Side-chain chemistry of a minibinder for an Anaerolineae SH3 domain-containing protein

An exposed β-strand poses a twofold chemical problem: its backbone needs hydrogen-bond partners, while the nonpolar side chains beside it need a complementary surface. The target here, an SH3 domain-containing protein from Anaerolineae, presents such a site to a 91-residue minibinder. All structures and binding outcomes are predictions, with no affinity measurements behind them.

Target sequence: MPVYEISNPLSSNLSLRTGPNVIFGRIASLAPGLKGKGDFIMTYQSPLVVEEIQRAQAGDQWMHVTELNGAPADGWMAIKHLGRAYLAYTQSTDADLTVSFGVDLEGYQPIALTGILKPK

Starting binder sequence: GELRIEFPGGNTIEMEYEDDVLRVRVEMHNPETGKITTVEIVVDYSKDDDDSPKVIIFTTEPSDVKVERDGNSVDIEVKIGSNKIRLKVTR

Predicted structure:
């Protein structure tokens, strides 16, 4: 299956959020021992500052989560946030489509998405 | 696969892959003028006859578009002023 396999290696809960940063609302708080799947990693290319607070640094990464503990999901979890590691992942084999997508918007910090896609 | 990211300020990125068709939609909001610019890129692999997908690009603004093909990869760049969107797809 061409997906990312994910796990919570920490002794504390991880947040599933509506978007790829702490500025997005929480959907759930997920306990240690979590396993699941994802399909995209967003990588910050530069710092993000919101209301004078740094919310991301270059190299921060967020996983788009599609399955948790065998149930469907649709949210984002931190892989790396402000330099600290959270979610662990490995890449599954046999991608159907590999996508790399970058946006460089005027007045907005560059971001990059990479992921593995499968038809529905 | 499907994803949607909506940033503060309204900028959105949407991506959907269904029935061998990849659709990517970007909506950009100029915070000073309120102008909204939309780019949609469709990469269609549903044809049976080769690895050369059909590419359709829609924009709401005059744009510079570059499409490069290299084997099973398609590398698409859309520039609108200082804004740049790049999509690389490999099958």
């Amino acid at each position: 299956m061409p997906v990312y396999e994910i796990s919570n290696p920490l002794s504390s809960n991880l947040s599933l959020r509506t978007g790829p940063n702490v500025i997005f609302g929480r959907i759930a708080s997920l306990a240690p021992g979590l396993k699941g799947k994802g399909d995209f990693i967003m990588t910050y290319q530069s710092p993000l500052v919101v209301e004078e607070i740094q919310r991301a640094q270059a190299g921060d990464q967020w996983m788009h989560v599609t399955e948790l503990n065998g149930a469907p999901a649709d949210g984002w979890m931190a892989i790396k946030h402000l330099g600290r590691a959270y979610l662990a992942y490995t890449q599954s084999t046999d991608a159907d489509l590999t996508v790399s997508f970058g946006v460089d918007l005027e007045g907005y910090q560059p971001i990059a998405l990479t992921g593995i896609l499968k038809p529905k | 696969g499907e994803l949607r990211i909506e940033f503060p300020g309204g900028n959105t990125i949407e991506m959907e892959y269904e029935d061998d068709v990849l659709r990517v939609r970007v909506e950009m909001h100029n915070p000073e003028t309120g102008k909204i610019t939309t780019v949609e890129i469709v990469v269609d692999y549903s044809k049976d006859d080769d690895d050369s997908p059909k590419v359709i690009i829609f924009t709401t603004e005059p744009s510079d578009v570059k499409v490069e093909r290299d084997g099973n990869s398609v590398d698409i760049e859309v520039k609108i002023g200082s804004n740049k969107i790049r999509l690389k797809v490999t099958r």

Binder residues 84 to 90 pair with the target strand running from Thr98 to Asp104, and nonpolar binder side chains gather around the target's Phe101. Each variant is made from, and compared with, the incumbent, the best design so far. Mutations are always in the binder, and residues numbered above 91 always belong to the target.

The first variant has methionine in place of Tyr17 and tyrosine in place of Glu18, and its predicted binding is reduced. Methionine still meets the target's Leu97 and Leu117, but loses the tyrosine's hydrogen bond to Asp96 and its contacts with Lys118 and Pro119. Tyr18 does not keep the glutamate's contact with Lys120. Either loss could contribute, and the starting design stays.

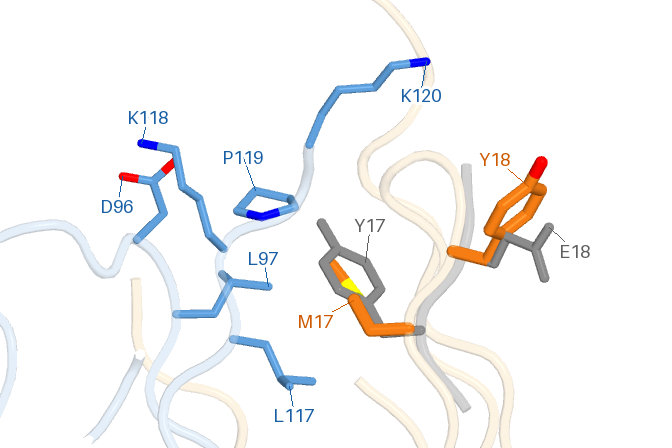
Methionine at 17 and tyrosine at 18 near target Asp96, Leu97, Leu117 and Lys120, with old side chains gray, new ones orange and target residues blue. Only one of the repeated predictions is pictured each time, with dashes for its possible hydrogen bonds; the discussion ignores those that don't recur across predictions.

Phenylalanine in place of Asn83, with tryptophan in place of Arg86, leaves predicted binding essentially unchanged. Phe83 trades a hydrogen bond to the backbone of the target's Glu106 for contact with Leu105. Trp86 keeps the backbone bond to Gly102 and also touches Ser100 and Phe101. Gains and losses may cancel, and neither mutation is kept.

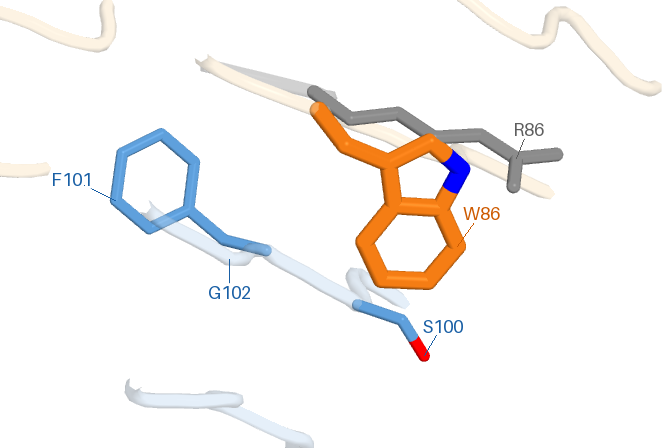
Tryptophan in place of Arg86, with target Ser100, Phe101 and Gly102.

With valine in place of Ile5 and glutamine in place of Tyr45, computed binding goes down. The shorter valine still touches the target's Pro20 and Trp76 but no longer reaches Leu113, and glutamine only grazes Leu97, where the tyrosine ring rested. Both mutations remove nonpolar surface, a plausible reason for the decline.

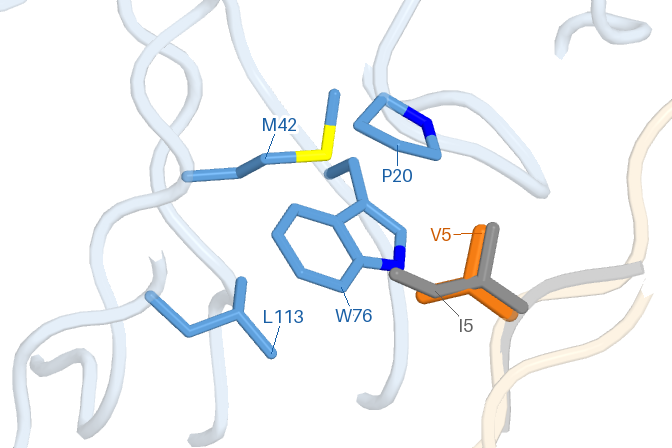
Valine in place of Ile5, with target Pro20, Met42, Trp76 and Leu113.

Isoleucine in place of Pro8 and glutamate in place of Lys35 are together predicted to be harmless, though not helpful. Proline brushes the target's Phe24, and isoleucine similarly brushes its Ile23 and Tyr108. Position 35 makes no lasting contact with either charge. Both sites seem peripheral, and the incumbent stands.

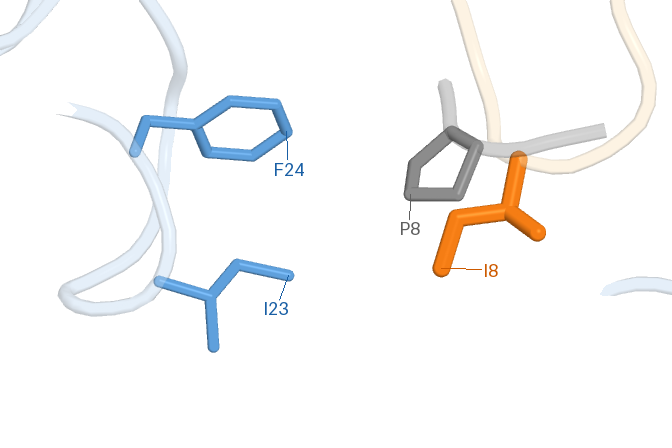
Isoleucine in place of Pro8, with target Ile23 and Phe24.

The variant with valine in place of Ile13 and tryptophan in place of Tyr17 is a poorer predicted binder. Val13 keeps contact with the target's Phe101 but falls short of Val103. Tryptophan covers the same residues as the tyrosine, without the hydrogen bond to Asp96. The two losses cannot be weighed separately.

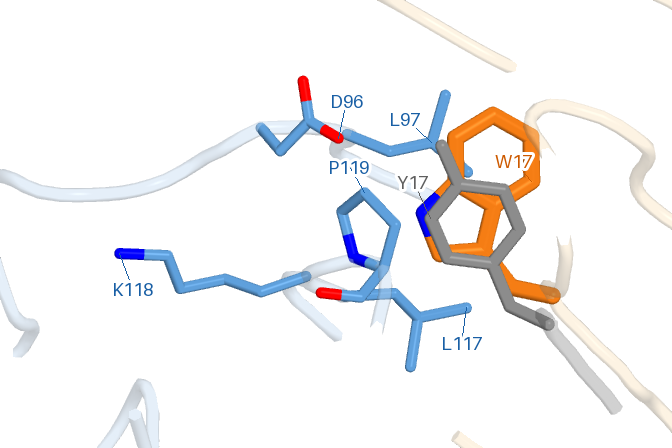
Tryptophan in place of Tyr17, with target Asp96, Leu97, Leu117, Lys118 and Pro119.

Tyrosine in place of Phe7, lysine in place of Ser82 and leucine in place of Ile85 are jointly predicted to boost binding. Tyr7 stays against the target's Tyr108 while leaving Ile111, and Lys82 lies along Glu106 where serine made a hydrogen bond. Leucine, which branches farther from the backbone than isoleucine, touches Val103 as well as Phe101. A closer fit there may help, but no mutation is tested alone. All three pass into the new incumbent.

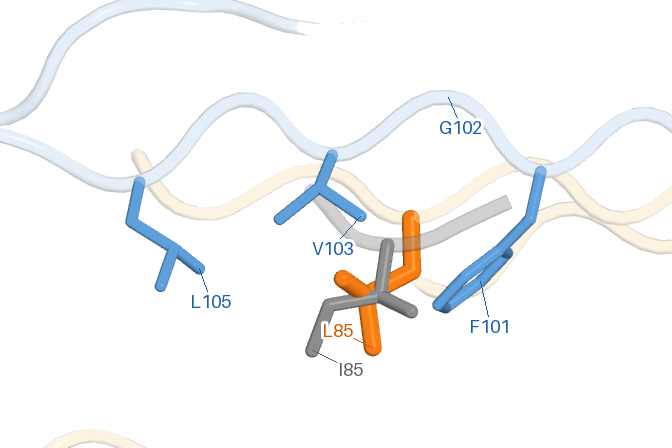
Leucine in place of Ile85, with target Phe101, Gly102, Val103 and Leu105.

Asparagine in place of Ile5, combined with isoleucine in place of Val89, is predicted to be harmful. Asn5 forms a hydrogen bond to the target's Trp76 but gives up Leu113, and the binder's Leu3 loses contact with both. Ile89 meets Leu97 as valine did. The new bond probably does not repay the cost of putting an amide in a nonpolar patch.

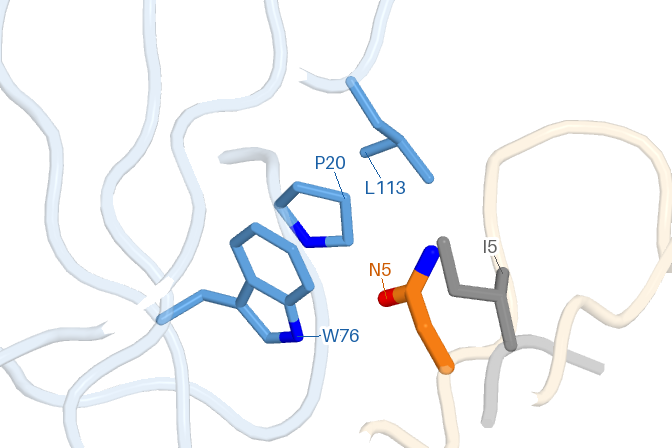
Asparagine in place of Ile5, with target Pro20, Trp76 and Leu113.

Given phenylalanine in place of Arg86 and isoleucine in place of Leu87, computed binding goes down sharply. Phe86 keeps the backbone bond to the target's Gly102 and adds contact with it and Phe101, while Ile87 still touches Phe101. Elsewhere, the binder's Tyr17 loses its bond to Asp96, and Pro8 its backbone bond to Tyr108. The local contacts do not explain so large a drop.

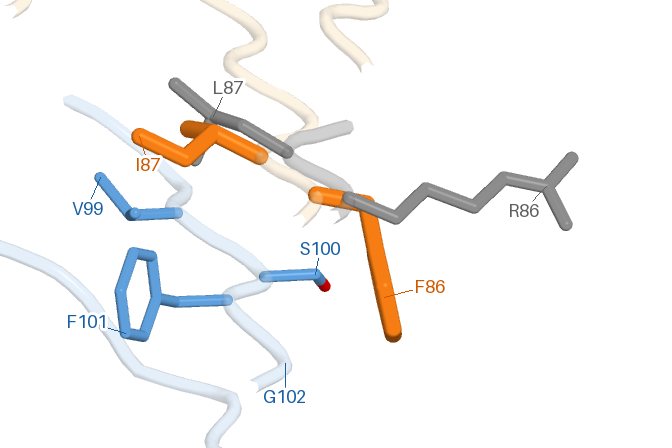
Phenylalanine at 86 and isoleucine at 87, with target Val99, Ser100, Phe101 and Gly102.

Lysine in place of Glu2, glutamate in place of Ile13 and methionine in place of Tyr17 are predicted to diminish binding greatly. The complex cannot be modelled reliably, so the new contacts are unknown. In the incumbent, Glu2 only skims the target, Tyr17 bonds to Asp96 and touches Leu97, Leu117 and Lys118, and Ile13 lies against Phe101 and Val103. Burying a carboxylate beside those last two would be costly, making Glu13 a likely but unproven cause.

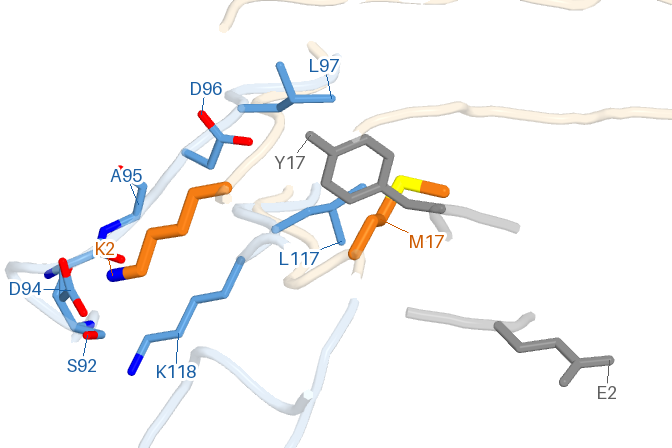
Methionine at 17 and lysine at 2, laid onto the incumbent's pose, with target residues including Asp96, Leu97, Leu117 and Lys118.

Histidine in place of Leu85 and glutamate in place of Arg86 yield a much poorer predicted binder. His85 still touches the target's Phe101 and Val103, and Glu86 preserves the backbone bond to Gly102, but the binder's Tyr7 and Pro8 lose their hold on Tyr108. A polar ring may suit this hydrophobic site badly. The charge reversal on an already acidic target may also count.

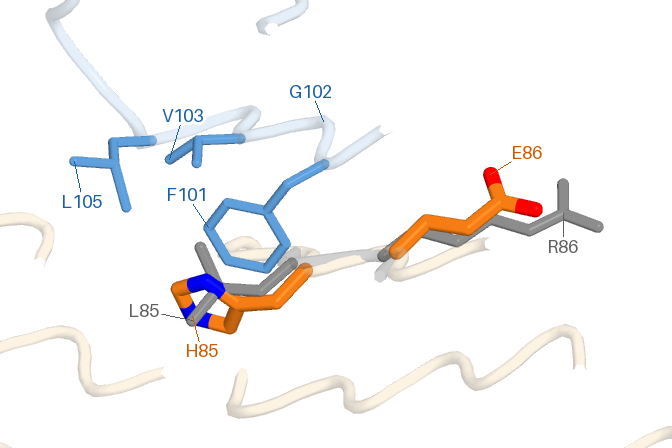
Histidine at 85 and glutamate at 86, with target Phe101, Gly102, Val103 and Leu105.

With histidine in place of both Asp20 and Arg86, predicted binding is about the same. His20 replaces a close approach between like charges with a hydrogen bond to the target's Asp96, and also touches Pro119. His86 retains the backbone bond to Gly102. The seemingly better chemistry at position 20 brings no net gain, and the incumbent is retained.

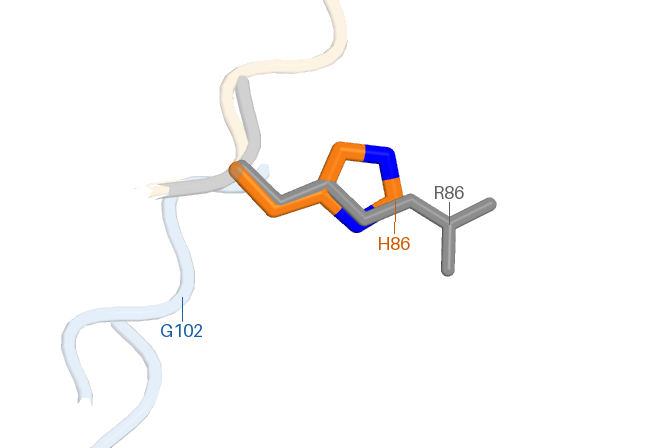
Histidine in place of Arg86, with target Gly102.

Isoleucine in place of Leu87, paired with serine in place of Lys88, is predicted to be very harmful. Ile87 touches the target's Val99 in addition to Phe101, and Ser88 keeps the backbone bond to Ser100, so these contacts offer no explanation. Both variants containing Ile87 fall steeply, however, which suggests that branching next to the backbone fits poorly here.

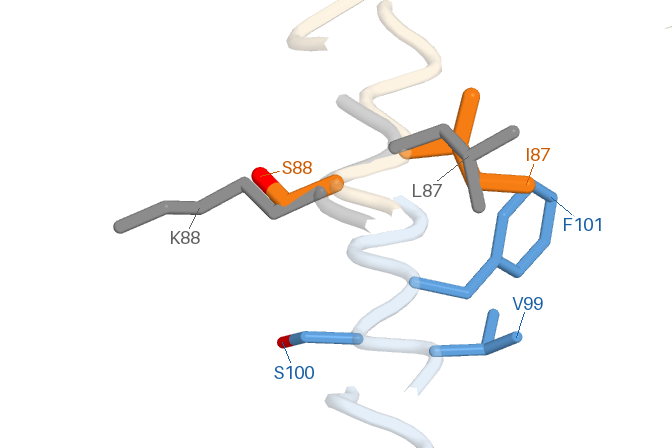
Isoleucine at 87 and serine at 88, with target Val99, Ser100 and Phe101.

Predicted binding is reduced by valine in place of Ile13, alanine in place of Ser63 and isoleucine in place of Leu85. Val13 again misses the target's Val103, while Ile85 touches both Phe101 and Val103, as leucine did. Position 63 stays clear of the target, and the binder's Tyr7 shifts from Tyr108 to Ile111. The recurring loss at position 13 hints that valine is too short.

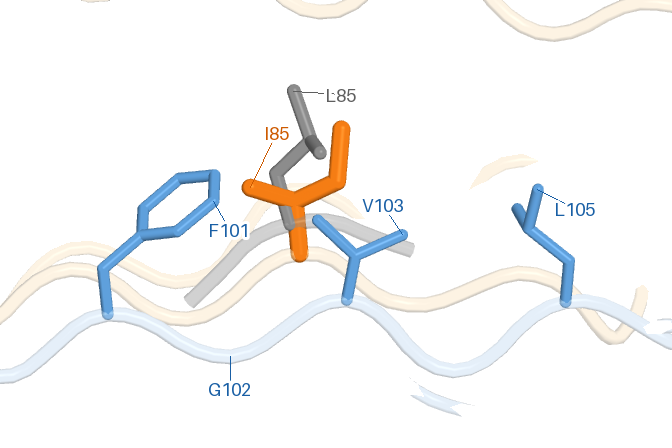
Isoleucine in place of Leu85, with target Phe101, Gly102, Val103 and Leu105.

Tryptophan in place of Thr90 and aspartate in place of Arg91 make a far better predicted binder. Trp90 keeps the backbone bond to the target's Thr98 and spreads its indole over Thr98, Val99 and Ser100. Asp91 gives up the arginine's salt bridge to Asp96 and has only glancing contact there and with Leu97. The binder's Tyr17 also loses its bond to Asp96. The newly covered strand surface is the likelier source of the gain, although the mutations are not separated. Both enter the new incumbent.

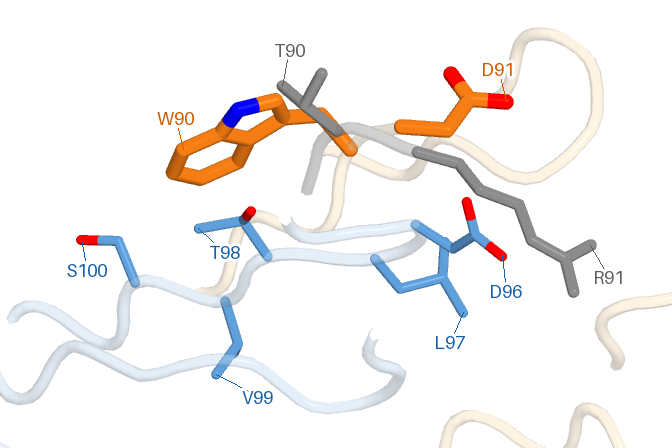
Tryptophan at 90 and aspartate at 91, with target residues Asp96 through Ser100.

With tyrosine in place of Arg4, isoleucine in place of Leu85 and tyrosine in place of Trp90, computed binding goes down. Tyr4 loses the arginine's faint contact with the target's Trp76, and Ile85 keeps Phe101 but not Val103. Tyr90 holds the backbone bond, yet its smaller ring covers only Thr98. The result fits a preference for tryptophan at 90, leucine at 85, or both.

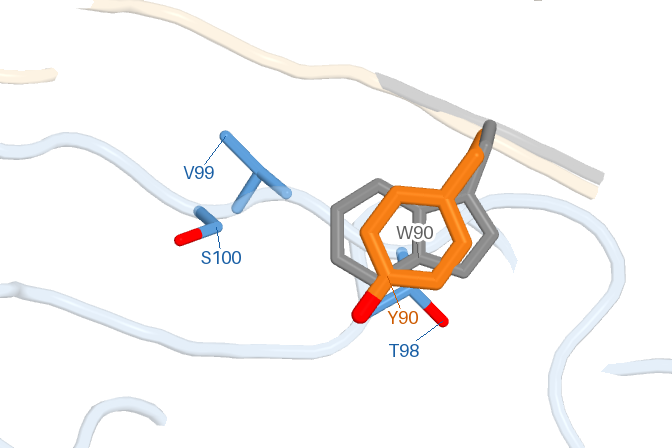
Tyrosine in place of Trp90, with target Thr98, Val99 and Ser100.

Phenylalanine in place of Ile13, valine in place of Leu22 and phenylalanine in place of Leu85 are predicted to diminish binding severely. Both new rings touch the target's Val103, and Phe13 reaches Ile111, but neither keeps contact with Phe101. Val22 meets Leu117 as leucine did. The rings are probably too bulky to share the space around Phe101, and the incumbent is unchanged.

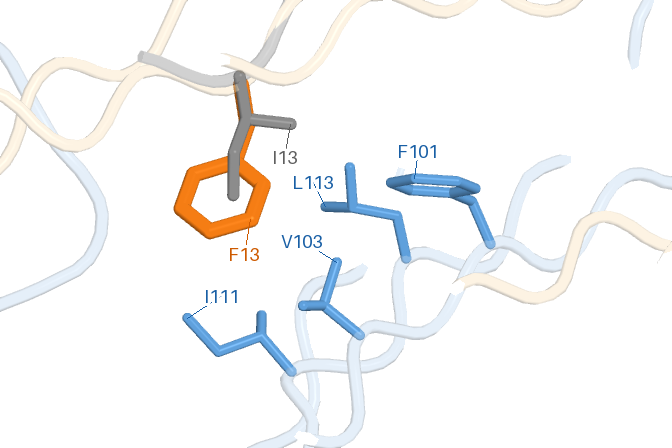
Phenylalanine in place of Ile13, with target Phe101, Val103, Ile111 and Leu113.

The best design overall carries Tyr7, Lys82, Leu85, Trp90 and Asp91. It is a far better predicted binder than the starting design, and its interface is modelled with confidence.

Final binder sequence: GELRIEYPGGNTIEMEYEDDVLRVRVEMHNPETGKITTVEIVVDYSKDDDDSPKVIIFTTEPSDVKVERDGNSVDIEVKIGKNKLRLKVWD

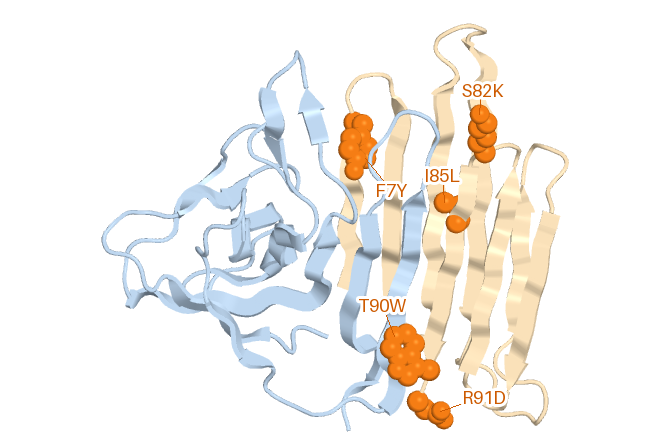
The final complex, with the target pale blue, the binder pale orange and side chains that differ from the start as orange spheres.

For this target, the predictions favor a paired strand backed by closely fitted nonpolar side chains. Binder positions 84, 86, 88 and 90 supply backbone hydrogen bonds to the target's Asp104, Gly102, Ser100 and Thr98. Around Phe101, the favored binder residues are Ile13, Leu85 and Leu87, alongside the untested Met15, Val24 and Val26. A broad aromatic at position 90, tryptophan among those tried, covers the neighboring strand surface. On the flanks, the predictions favor keeping Leu3 and Ile5 against the target's Trp76, Tyr7 against Tyr108, Tyr17 against Leu117 and Tyr45 against Leu97.

They argue against polar residues at binder positions 5, 13 and 85, shorter side chains at 5 and 13, phenylalanine at both 13 and 85, and isoleucine at 85 or 87. Positions 8, 20, 35 and 83 appear more tolerant, as does 86 for tryptophan or histidine, and polar contacts with the target's Asp96 appear dispensable. Because every variant combines mutations, each of these preferences remains an inference.